# Mutating an antibody Fv against an actinomycete ferredoxin

The target is a ferredoxin from Actinomycetes: MLPTRELIDSLSMHAALDTETLASVVDALSDCEEAVTACSAGMLGEQDIDRMRLSVLHDLDCGDVVVATRRLLTRATSDDSALIAAQLEVCLMACRRSHDACSRTASVHEHCRLCAAATDRAADACRRALDALRS

The starting Fv, with each chain numbered sequentially (H: marks heavy-chain residues, L: marks light-chain residues, and target residues take no prefix): VH: QVQLQESGPGLVKPSETLSLTCTVSGFSSDDNTVHWVRQAPGKGLEWLGVINSDEETVYNTPFTSRLTISVDTSKNQFSLKLSSVTAADTAVYYCARDESFPTLHWGQGTLVTVSS VL: EIVLTQSPDFQSVTPKEKVTITCRASQSIGRDLHWYQQKPDQSPKLLIKHANMLLSGIPSRFSGSGSGTDFTLTINSLEAEDAATYYCQQFFSLPWTFGQGTKLEIK

Computed backbone of the complex, before any changes:
């Protein structure tokens, strides 16, 4: 795996967010994608799958949004801070919905714990990036 | 508006069962995950166990034979029972609710002294 | 069980100085670590989640760093109100475990 900071630095371009902030968010989103993908599969294996159906959908939606956001941020080259902010707002919402779904059983099921931790970190990273863009 | 209040006897004799109640207000019992943590006087924090809204429990290994954590959903009350207590079980006992995993909302704690 | 070892156990500090507290995990826990502050007769108060994410309302003089096995809590320009015991806690796996604590006193 290539270090995100080194990849972003290699672009030699002026970006709306500094390199440390970009790398932190991209790494948090990468962890989140892996965690929600695994959690959706883990939830399908639980005995009370009827209760888990909406949670699985939230995990899948979060995965899709996080991938799109990660790709946008990895390109780190746009002065279009409005587009970046809008996508981060959507990503924050998706991470929070997945987090809320996973939090219910996070303290007793490992896949939910990993997902709840990763989505919480991703949501905070999105919030911090939004704050930096708007300062 | 969410508040946690621990209550219990304060003093328990050796070999008896310690029983505590944690009342959480401003919530639906179906959405609560509650942890129990204790702290012996002058010592560090020790996690005891957890119960979620589906009544699934996980106990810390040293306590699996003595500890029962339960919930009464009709009263929004979480209970801890620790059997066969000794002086080593003297501690401040906290209940703590998952606010937004991994963040907990802690109660104020209640001291339980094990003494003859 | 994941053991968290803090250093130092105790430190007496002059106001306005920088304080560094370390926490070492017996195995990698990623960034699944909290820092708490506890004053006498009070419940623990969360300062930092996920090793480096400062909670709202906590003074900016507090910061956290590290990942894997080595973590640091830093207080830049200590204030009198920061006299307390500080604990790290991991939430990587059950059972959740805490460091033994670091007590800070003001000279």
């Amino acid at each position: 795996m290539l270090p995100t900071r080194e990849l972003i630095d290699s672009l030699s371009m002026h970006a709306a967010l500094d390199t440390e902030t970009l790398a932190s968010v991209v790494d948090a989103l990468s962890d989140c994608e892996e965690a929600v993908t695994a959690c959706s599969a883990g939830m399908l294996g639980e005995q009370d799958i009827d209760r888990m159906r909406l949670s699985v959908l939230h995990d899948l939606d979060c995965g899709d949004v996080v991938v799109a956001t990660r790709r946008l941020l990895t390109r780190a080259t746009s002065d279009d801070s409005a587009l970046i902010a809008a996508q981060l707002e959507v990503c924050l919402m998706a991470c929070r919905r997945s987090h809320d779904a996973c939090s219910r059983t996070a303290s007793v099921h490992e896949h939910c714990r990993l997902c709840a931790a990763a989505t919480d970190r991703a949501a905070d990273a999105c919030r911090r990036a939004l704050d930096a863009l708007r300062s | 508006q969410v508040q946690l209040q621990e209550s219990g006897p304060g003093l328990v004799k050796p070999s008896e069962t310690l029983s505590l109640t944690c009342t959480v207000s401003g919530f639906s019992s179906d959405d609560n995950t509650v942890h129990w943590v204790r702290q012996a006087p002058g010592k560090g924090l020790e996690w005891l166990g957890v119960i979620n809204s589906d009544e699934e429990t996980v106990y810390n290994t040293p306590f699996t034979s003595r500890l029962t954590i339960s919930v009464d959903t009709s009263k929004n009350q979480f209970s801890l029972k620790l059997s066969s207590v000794t002086a080593a079980d003297t501690a401040v006992y906290y209940c703590a609710r998952d606010e937004s995993f991994p963040t907990l909302h802690w109660g104020q704690g209640t001291l339980v002294t094990v003494s003859s | 069980e994941i053991v968290l070892t803090q250093s130092p156990d105790f430190q007496s500090v002059t106001p306005k100085e920088k304080v560094t507290i370390t926490c070492r995990a017996s195995q990698s826990i990623g960034r699944d670590l909290h820092w708490y502050q506890q004053k006498p007769d009070q419940s623990p108060k969360l300062l930092i989640k996920h090793a480096n994410m400062l909670l709202s309302g906590i003074p900016s003089r507090f910061s956290g760093s590290g990942s894997g096995t080595d973590f640091t809590l830093t207080i830049n320009s200590l204030e009198a109100e920061d006299a307390a015991t500080y604990y790290c806690q991991q939430f990587f796996s059950l059972p959740w475990t805490f460091g033994q604590g670091t007590k800070l006193e003001i000279k």

Every structure and outcome here is a prediction model's view of the interface, not a lab measurement.

## Design 1: L:Phe92Val

With L:Phe92Val, the target is predicted to find this Fv a tighter partner. This CDR-L3 position hydrogen-bonds to Arg113 through its backbone, so the bond survives the loss of the ring. The smaller valine may simply fit better, though no new contact explains the gain. This design becomes the incumbent, the base for further mutations.

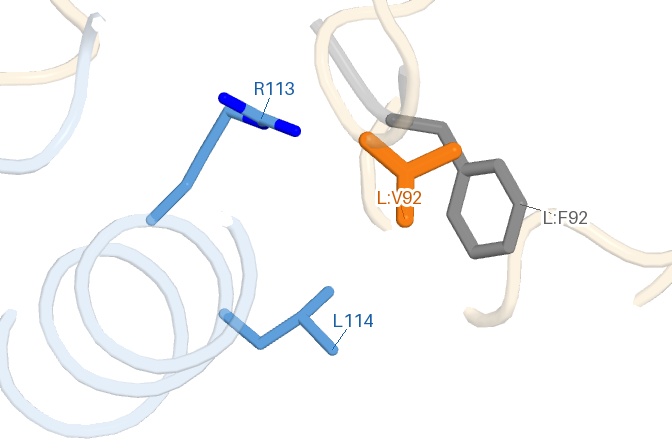
L:Phe92Val beside Arg113 and Leu114, with the old side chain gray, the new one orange and target residues blue. Here and below, any dashes link polar atoms that lie close in one sampled model; the text counts only contacts that most of the models share.

## Design 2: H:Asn52Asp and L:Ser93Asp

H:Asn52Asp plus L:Ser93Asp versus the incumbent: much weaker predicted binding. In CDR-H2, H:Asp52 rests against Val108 as the asparagine does. In CDR-L3, L:Asp93 turns a glancing contact with Arg113 into a salt bridge but sits near Glu110. Repulsion there, or burying a charge against Val108, could be the cost. Both mutations are dropped.

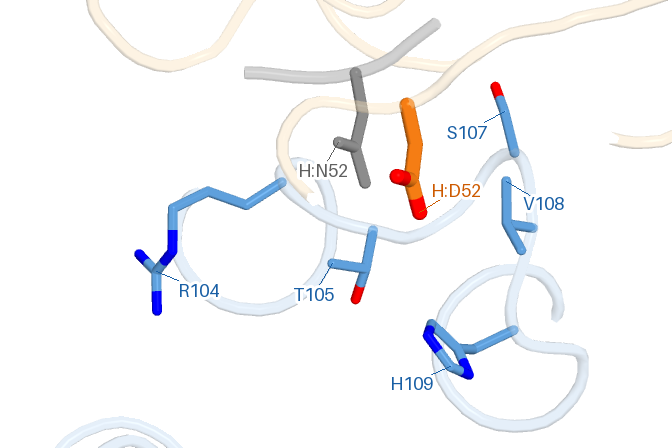
H:Asn52Asp with Arg104, Ser107, Val108 and His109.

## Design 3: L:His50Met and L:Val92Asp

Given L:His50Met and L:Val92Asp, the variant is expected to fall short of the incumbent. Methionine in CDR-L2 lies against Ala117, Asp120 and Arg121 but cannot replace histidine's hydrogen bond to Asp120. L:Asp92 keeps the backbone bond to Arg113, while L:Asp32 switches its salt bridge from Arg121 to Arg113. Either mutation could be responsible, and neither is kept.

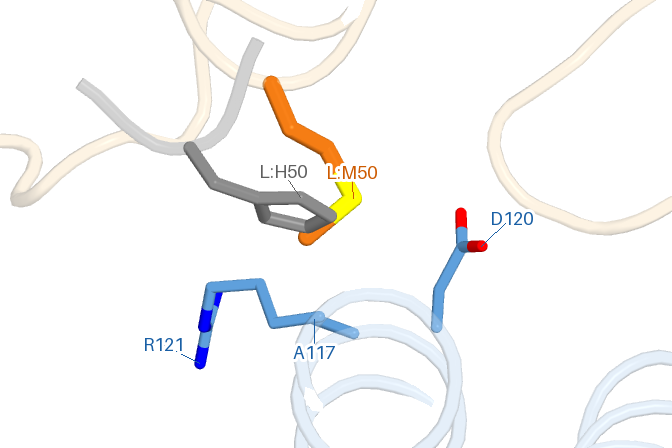
L:His50Met with Ala117, Asp120 and Arg121.

## Design 4: L:Lys49His

If L:Lys49His is made, predicted binding is badly compromised. This framework lysine forms salt bridges with Asp120 and Asp124, one helical turn apart, and the variant has no reliable pose. Histidine, shorter and mostly neutral, probably cannot serve that acidic pair. The lysine stays.

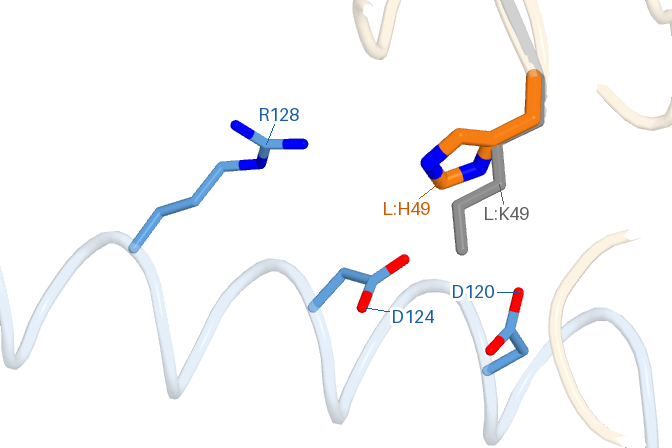
L:Lys49His laid onto the earlier design's pose, with Asp120, Asp124 and Arg128.

## Design 5: L:Arg31Lys

After L:Arg31Lys, modelled binding improves. The CDR-L1 arginine only grazes Arg121, whereas lysine packs against it, and L:Met53 gains a contact with Ala125. The charge is unchanged, so the slimmer side chain may just settle more easily beside the target's arginine. This is the new incumbent.

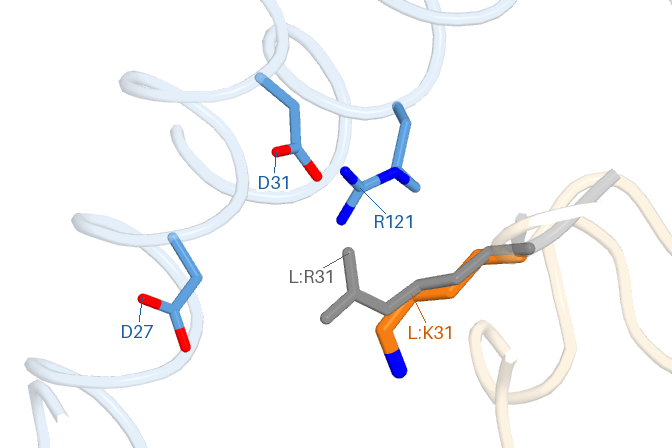
L:Arg31Lys with the target's Asp27, Asp31 and Arg121.

## Design 6: L:His50Glu

Under L:His50Glu, computed affinity moves sharply downward. Glutamate gains a salt bridge with Arg121 but replaces the hydrogen bond to Asp120 with a nearby like charge. CDR-H3 also loses packing against Ala117 and Asp120. These costs apparently outweigh the new bridge, and histidine remains.

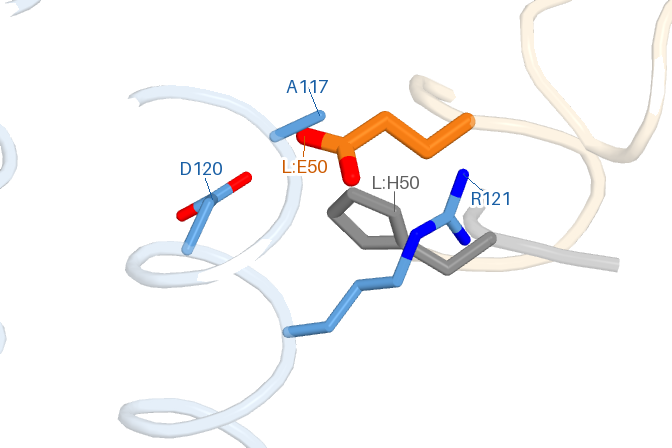
L:His50Glu with Ala117, Asp120 and Arg121.

## Design 7: H:Glu56Tyr

With H:Glu56Tyr, the target is expected to find the Fv a far looser partner. Tyrosine keeps this CDR-H2 position against Val108 and adds His109. Elsewhere, H:Asp54 loses a salt bridge with Arg104, and the light-chain contacts gained in design 5 vanish. The bulky ring may shift the whole Fv. The incumbent stands.

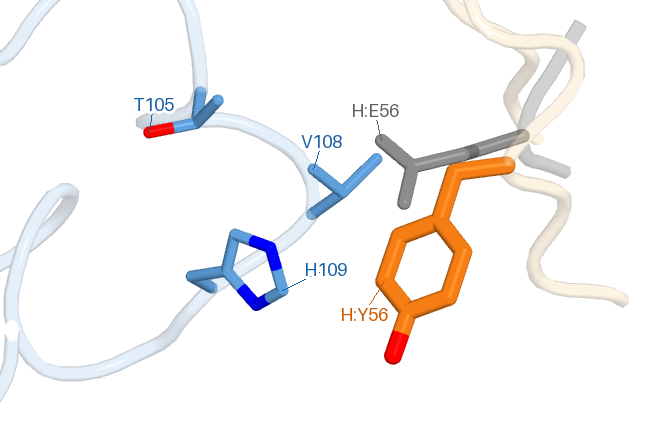
H:Glu56Tyr with Thr105, Val108 and His109.

## Design 8: L:Met53Asp

Set against the incumbent, L:Met53Asp is predicted to bind much more weakly. The CDR-L2 methionine spreads across Arg121, Asp124, Ala125 and Arg128. Aspartate trades that packing for a salt bridge with Arg128 and lands close to Asp124. A flexible, neutral side chain seems better suited to this helix face of mixed charges, and methionine is retained.

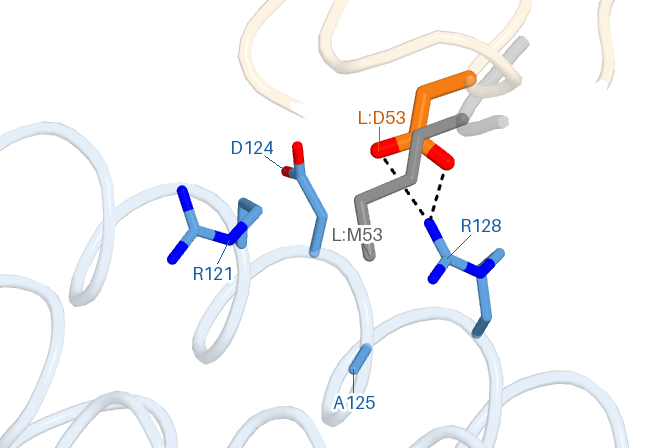
L:Met53Asp with Arg121, Asp124, Ala125 and Arg128.

## Design 9: H:Thr33Arg

Given H:Thr33Arg, binding is expected to fall far short of the incumbent's. The CDR-H1 threonine only brushes Arg104 and Ser107, and with arginine the complex cannot be placed confidently. Crowding or repulsion from Arg104 is plausible, but there are no contacts to confirm either. The mutation is discarded.

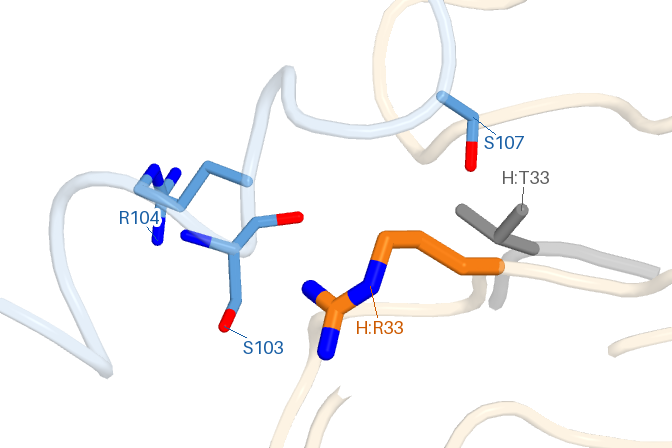
H:Thr33Arg with Ser103, Arg104 and Ser107.

## Design 10: L:His50Trp

If L:His50Trp is made, predicted binding is essentially untouched. Tryptophan keeps the Ala117 contact and the hydrogen bond to Asp120. The heavy chain gains polar contacts with Arg51 and Arg104 while CDR-H3 loses some packing. Alongside the methionine and glutamate designs, this suggests the position favors a ring that can donate a hydrogen bond. The incumbent keeps histidine.

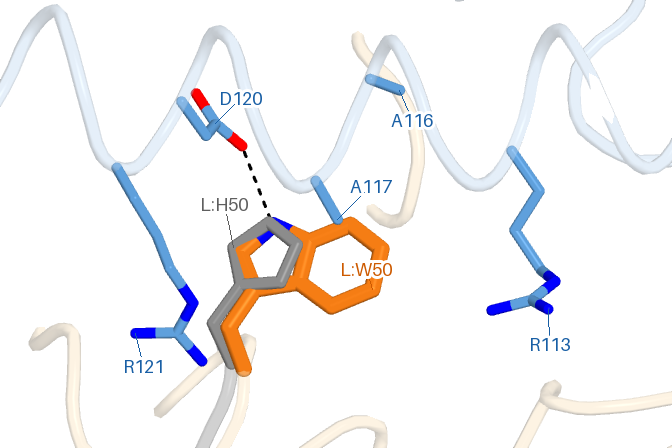
L:His50Trp, with the old binder laid onto the new pose, near Ala117, Asp120 and Arg121.

## Design 11: H:Glu56Thr

After H:Glu56Thr, modelled binding deteriorates severely. No dependable pose emerges, so contacts cannot explain the drop. A short, branched threonine may be unable to lie along Val108 as glutamate does. Glutamate stays.

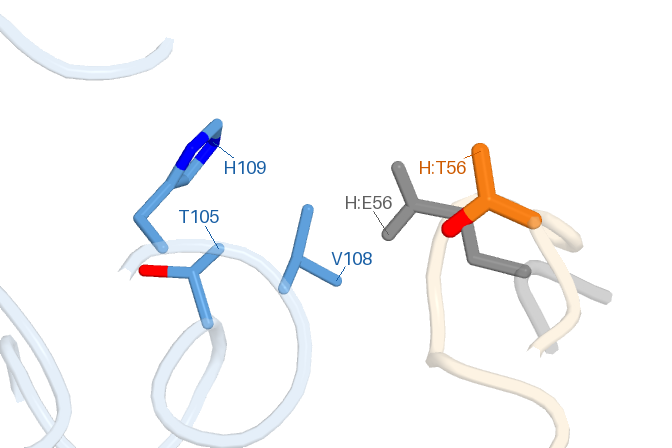
H:Glu56Thr with Thr105, Val108 and His109.

## Design 12: H:Asp98Ser

Under H:Asp98Ser, computed affinity hardly moves. The CDR-H3 aspartate hydrogen-bonds to Ser107, while serine makes no lasting contact with the target. That bond appears dispensable, perhaps because it only just repays the cost of stripping water from a charge. The incumbent is unchanged.

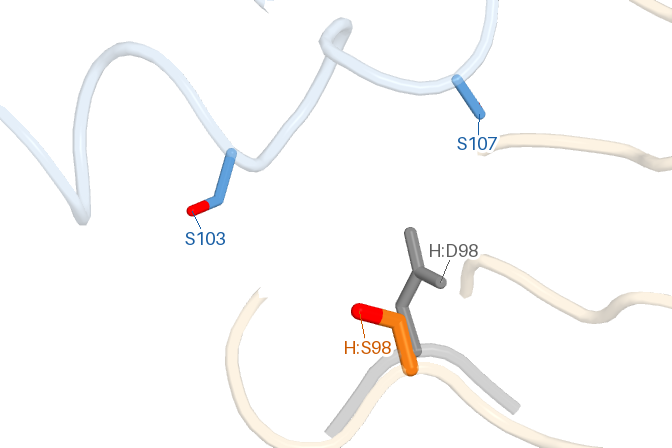
H:Asp98Ser with Ser103 and Ser107.

## Design 13: L:Asp32Asn and L:Leu54Gly

With L:Asp32Asn and L:Leu54Gly, the target is predicted to find the Fv a tighter partner. In CDR-L1, aspartate skims Leu114 and Ala117, and asparagine skims only Ala117. In CDR-L2, glycine makes a backbone hydrogen bond to Arg128, which leucine scarcely reaches. New hydrogen bonds also join H:Asn52 to Ser107 and L:His50 to the Arg121 backbone. This design alone cannot separate the two mutations, and both enter the incumbent.

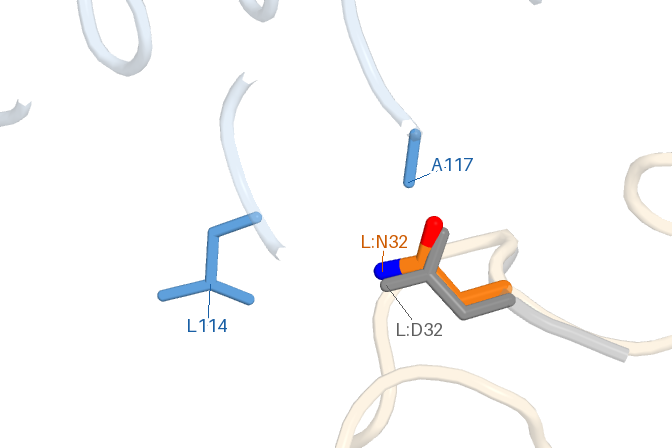
L:Asp32Asn with Leu114 and Ala117.

## Design 14: L:Gly54Leu

L:Gly54Leu versus the incumbent: about equivalent in predicted binding. The backbone bond to Arg128 persists with leucine restored, so it does not require glycine. That points to L:Asp32Asn as the source of the previous gain, possibly because a neutral amide sits more comfortably near nonpolar Leu114 and Ala117. The incumbent retains glycine.

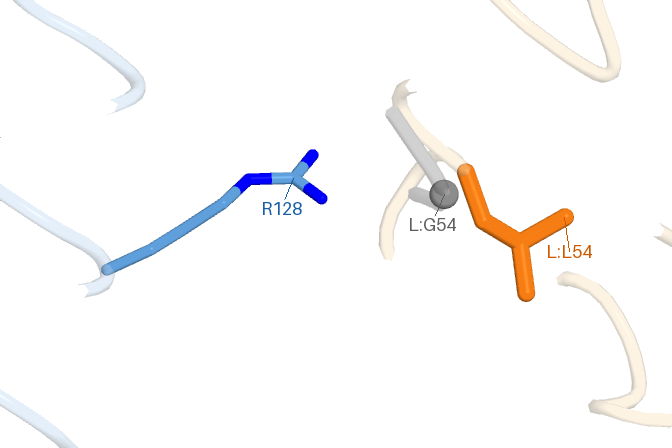
L:Gly54Leu with Arg128.

## Design 15: L:Gly30Arg

Given L:Gly30Arg, the variant is expected to roughly equal the incumbent. The CDR-L1 glycine has no persistent contact, whereas arginine forms salt bridges with the target's Asp31 and Glu34. Water may compete for these charges, and pinning a long side chain costs entropy, which could cancel the benefit. Arginine is not adopted.

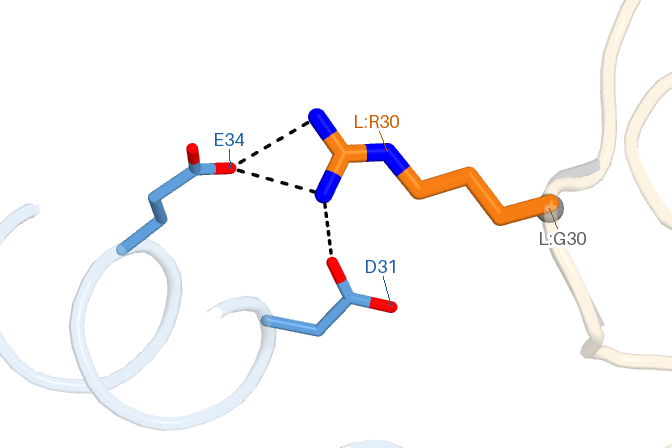
L:Gly30Arg with the target's Asp31 and Glu34.

## Design 16: H:Glu56Lys

If H:Glu56Lys is made, predicted binding is compromised. Lysine still lies against Val108, but H:Asn52 loses its hydrogen bond to Ser107. Reversing the charge appears less damaging than tyrosine or threonine, so a long, flexible shape may matter here as well as charge. Glutamate is kept.

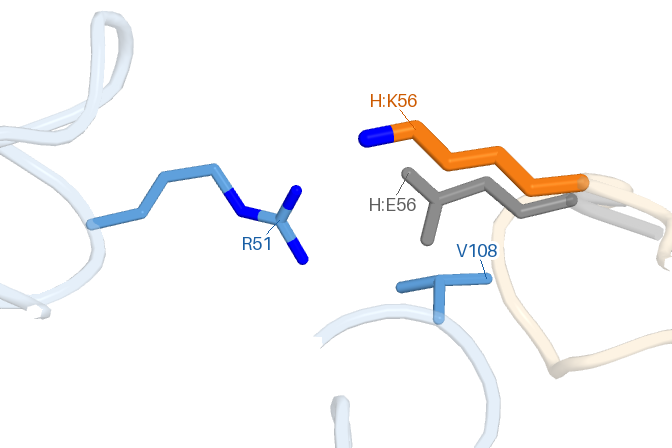
H:Glu56Lys with Arg51 and Val108.

## The resulting Fv

Design 13 is the best overall, carrying L:Arg31Lys, L:Asp32Asn, L:Leu54Gly and L:Phe92Val. It is predicted to bind far better than the starting Fv, with a confidently modelled interface.

Its sequence: VH: QVQLQESGPGLVKPSETLSLTCTVSGFSSDDNTVHWVRQAPGKGLEWLGVINSDEETVYNTPFTSRLTISVDTSKNQFSLKLSSVTAADTAVYYCARDESFPTLHWGQGTLVTVSS VL: EIVLTQSPDFQSVTPKEKVTITCRASQSIGKNLHWYQQKPDQSPKLLIKHANMGLSGIPSRFSGSGSGTDFTLTINSLEAEDAATYYCQQFVSLPWTFGQGTKLEIK

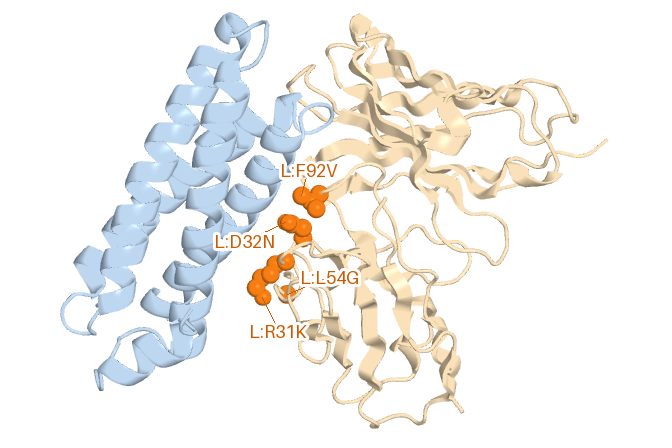
The whole final complex, with the target pale blue, the binder pale orange and side chains that differ from the start as orange spheres.

## What this target wants from a binder

The predictions favor a light chain matched to the helix face from Arg113 to Arg128. That means L:Lys49 bridging Asp120 and Asp124, a hydrogen-bonding ring such as histidine or tryptophan at L:50, and flexible, nonpolar L:Met53. Around them, modest changes are favored: lysine at L:31, neutral asparagine at L:32 and compact valine at L:92.

On the heavy chain, they favor glutamate at H:56 against Val108 and threonine over arginine at H:33. H:Asn52 bonds to Ser107, H:Asp54 pairs with Arg51, and H:Phe101 and H:Pro102 pack against the helix, though no design tests these individually.

The predictions disfavor acids placed beside Asp120 or Asp124, even when they gain an arginine partner. Acidic and basic residues sit close together on this surface, so a new salt bridge is a poor reason to give up packing or an existing hydrogen bond.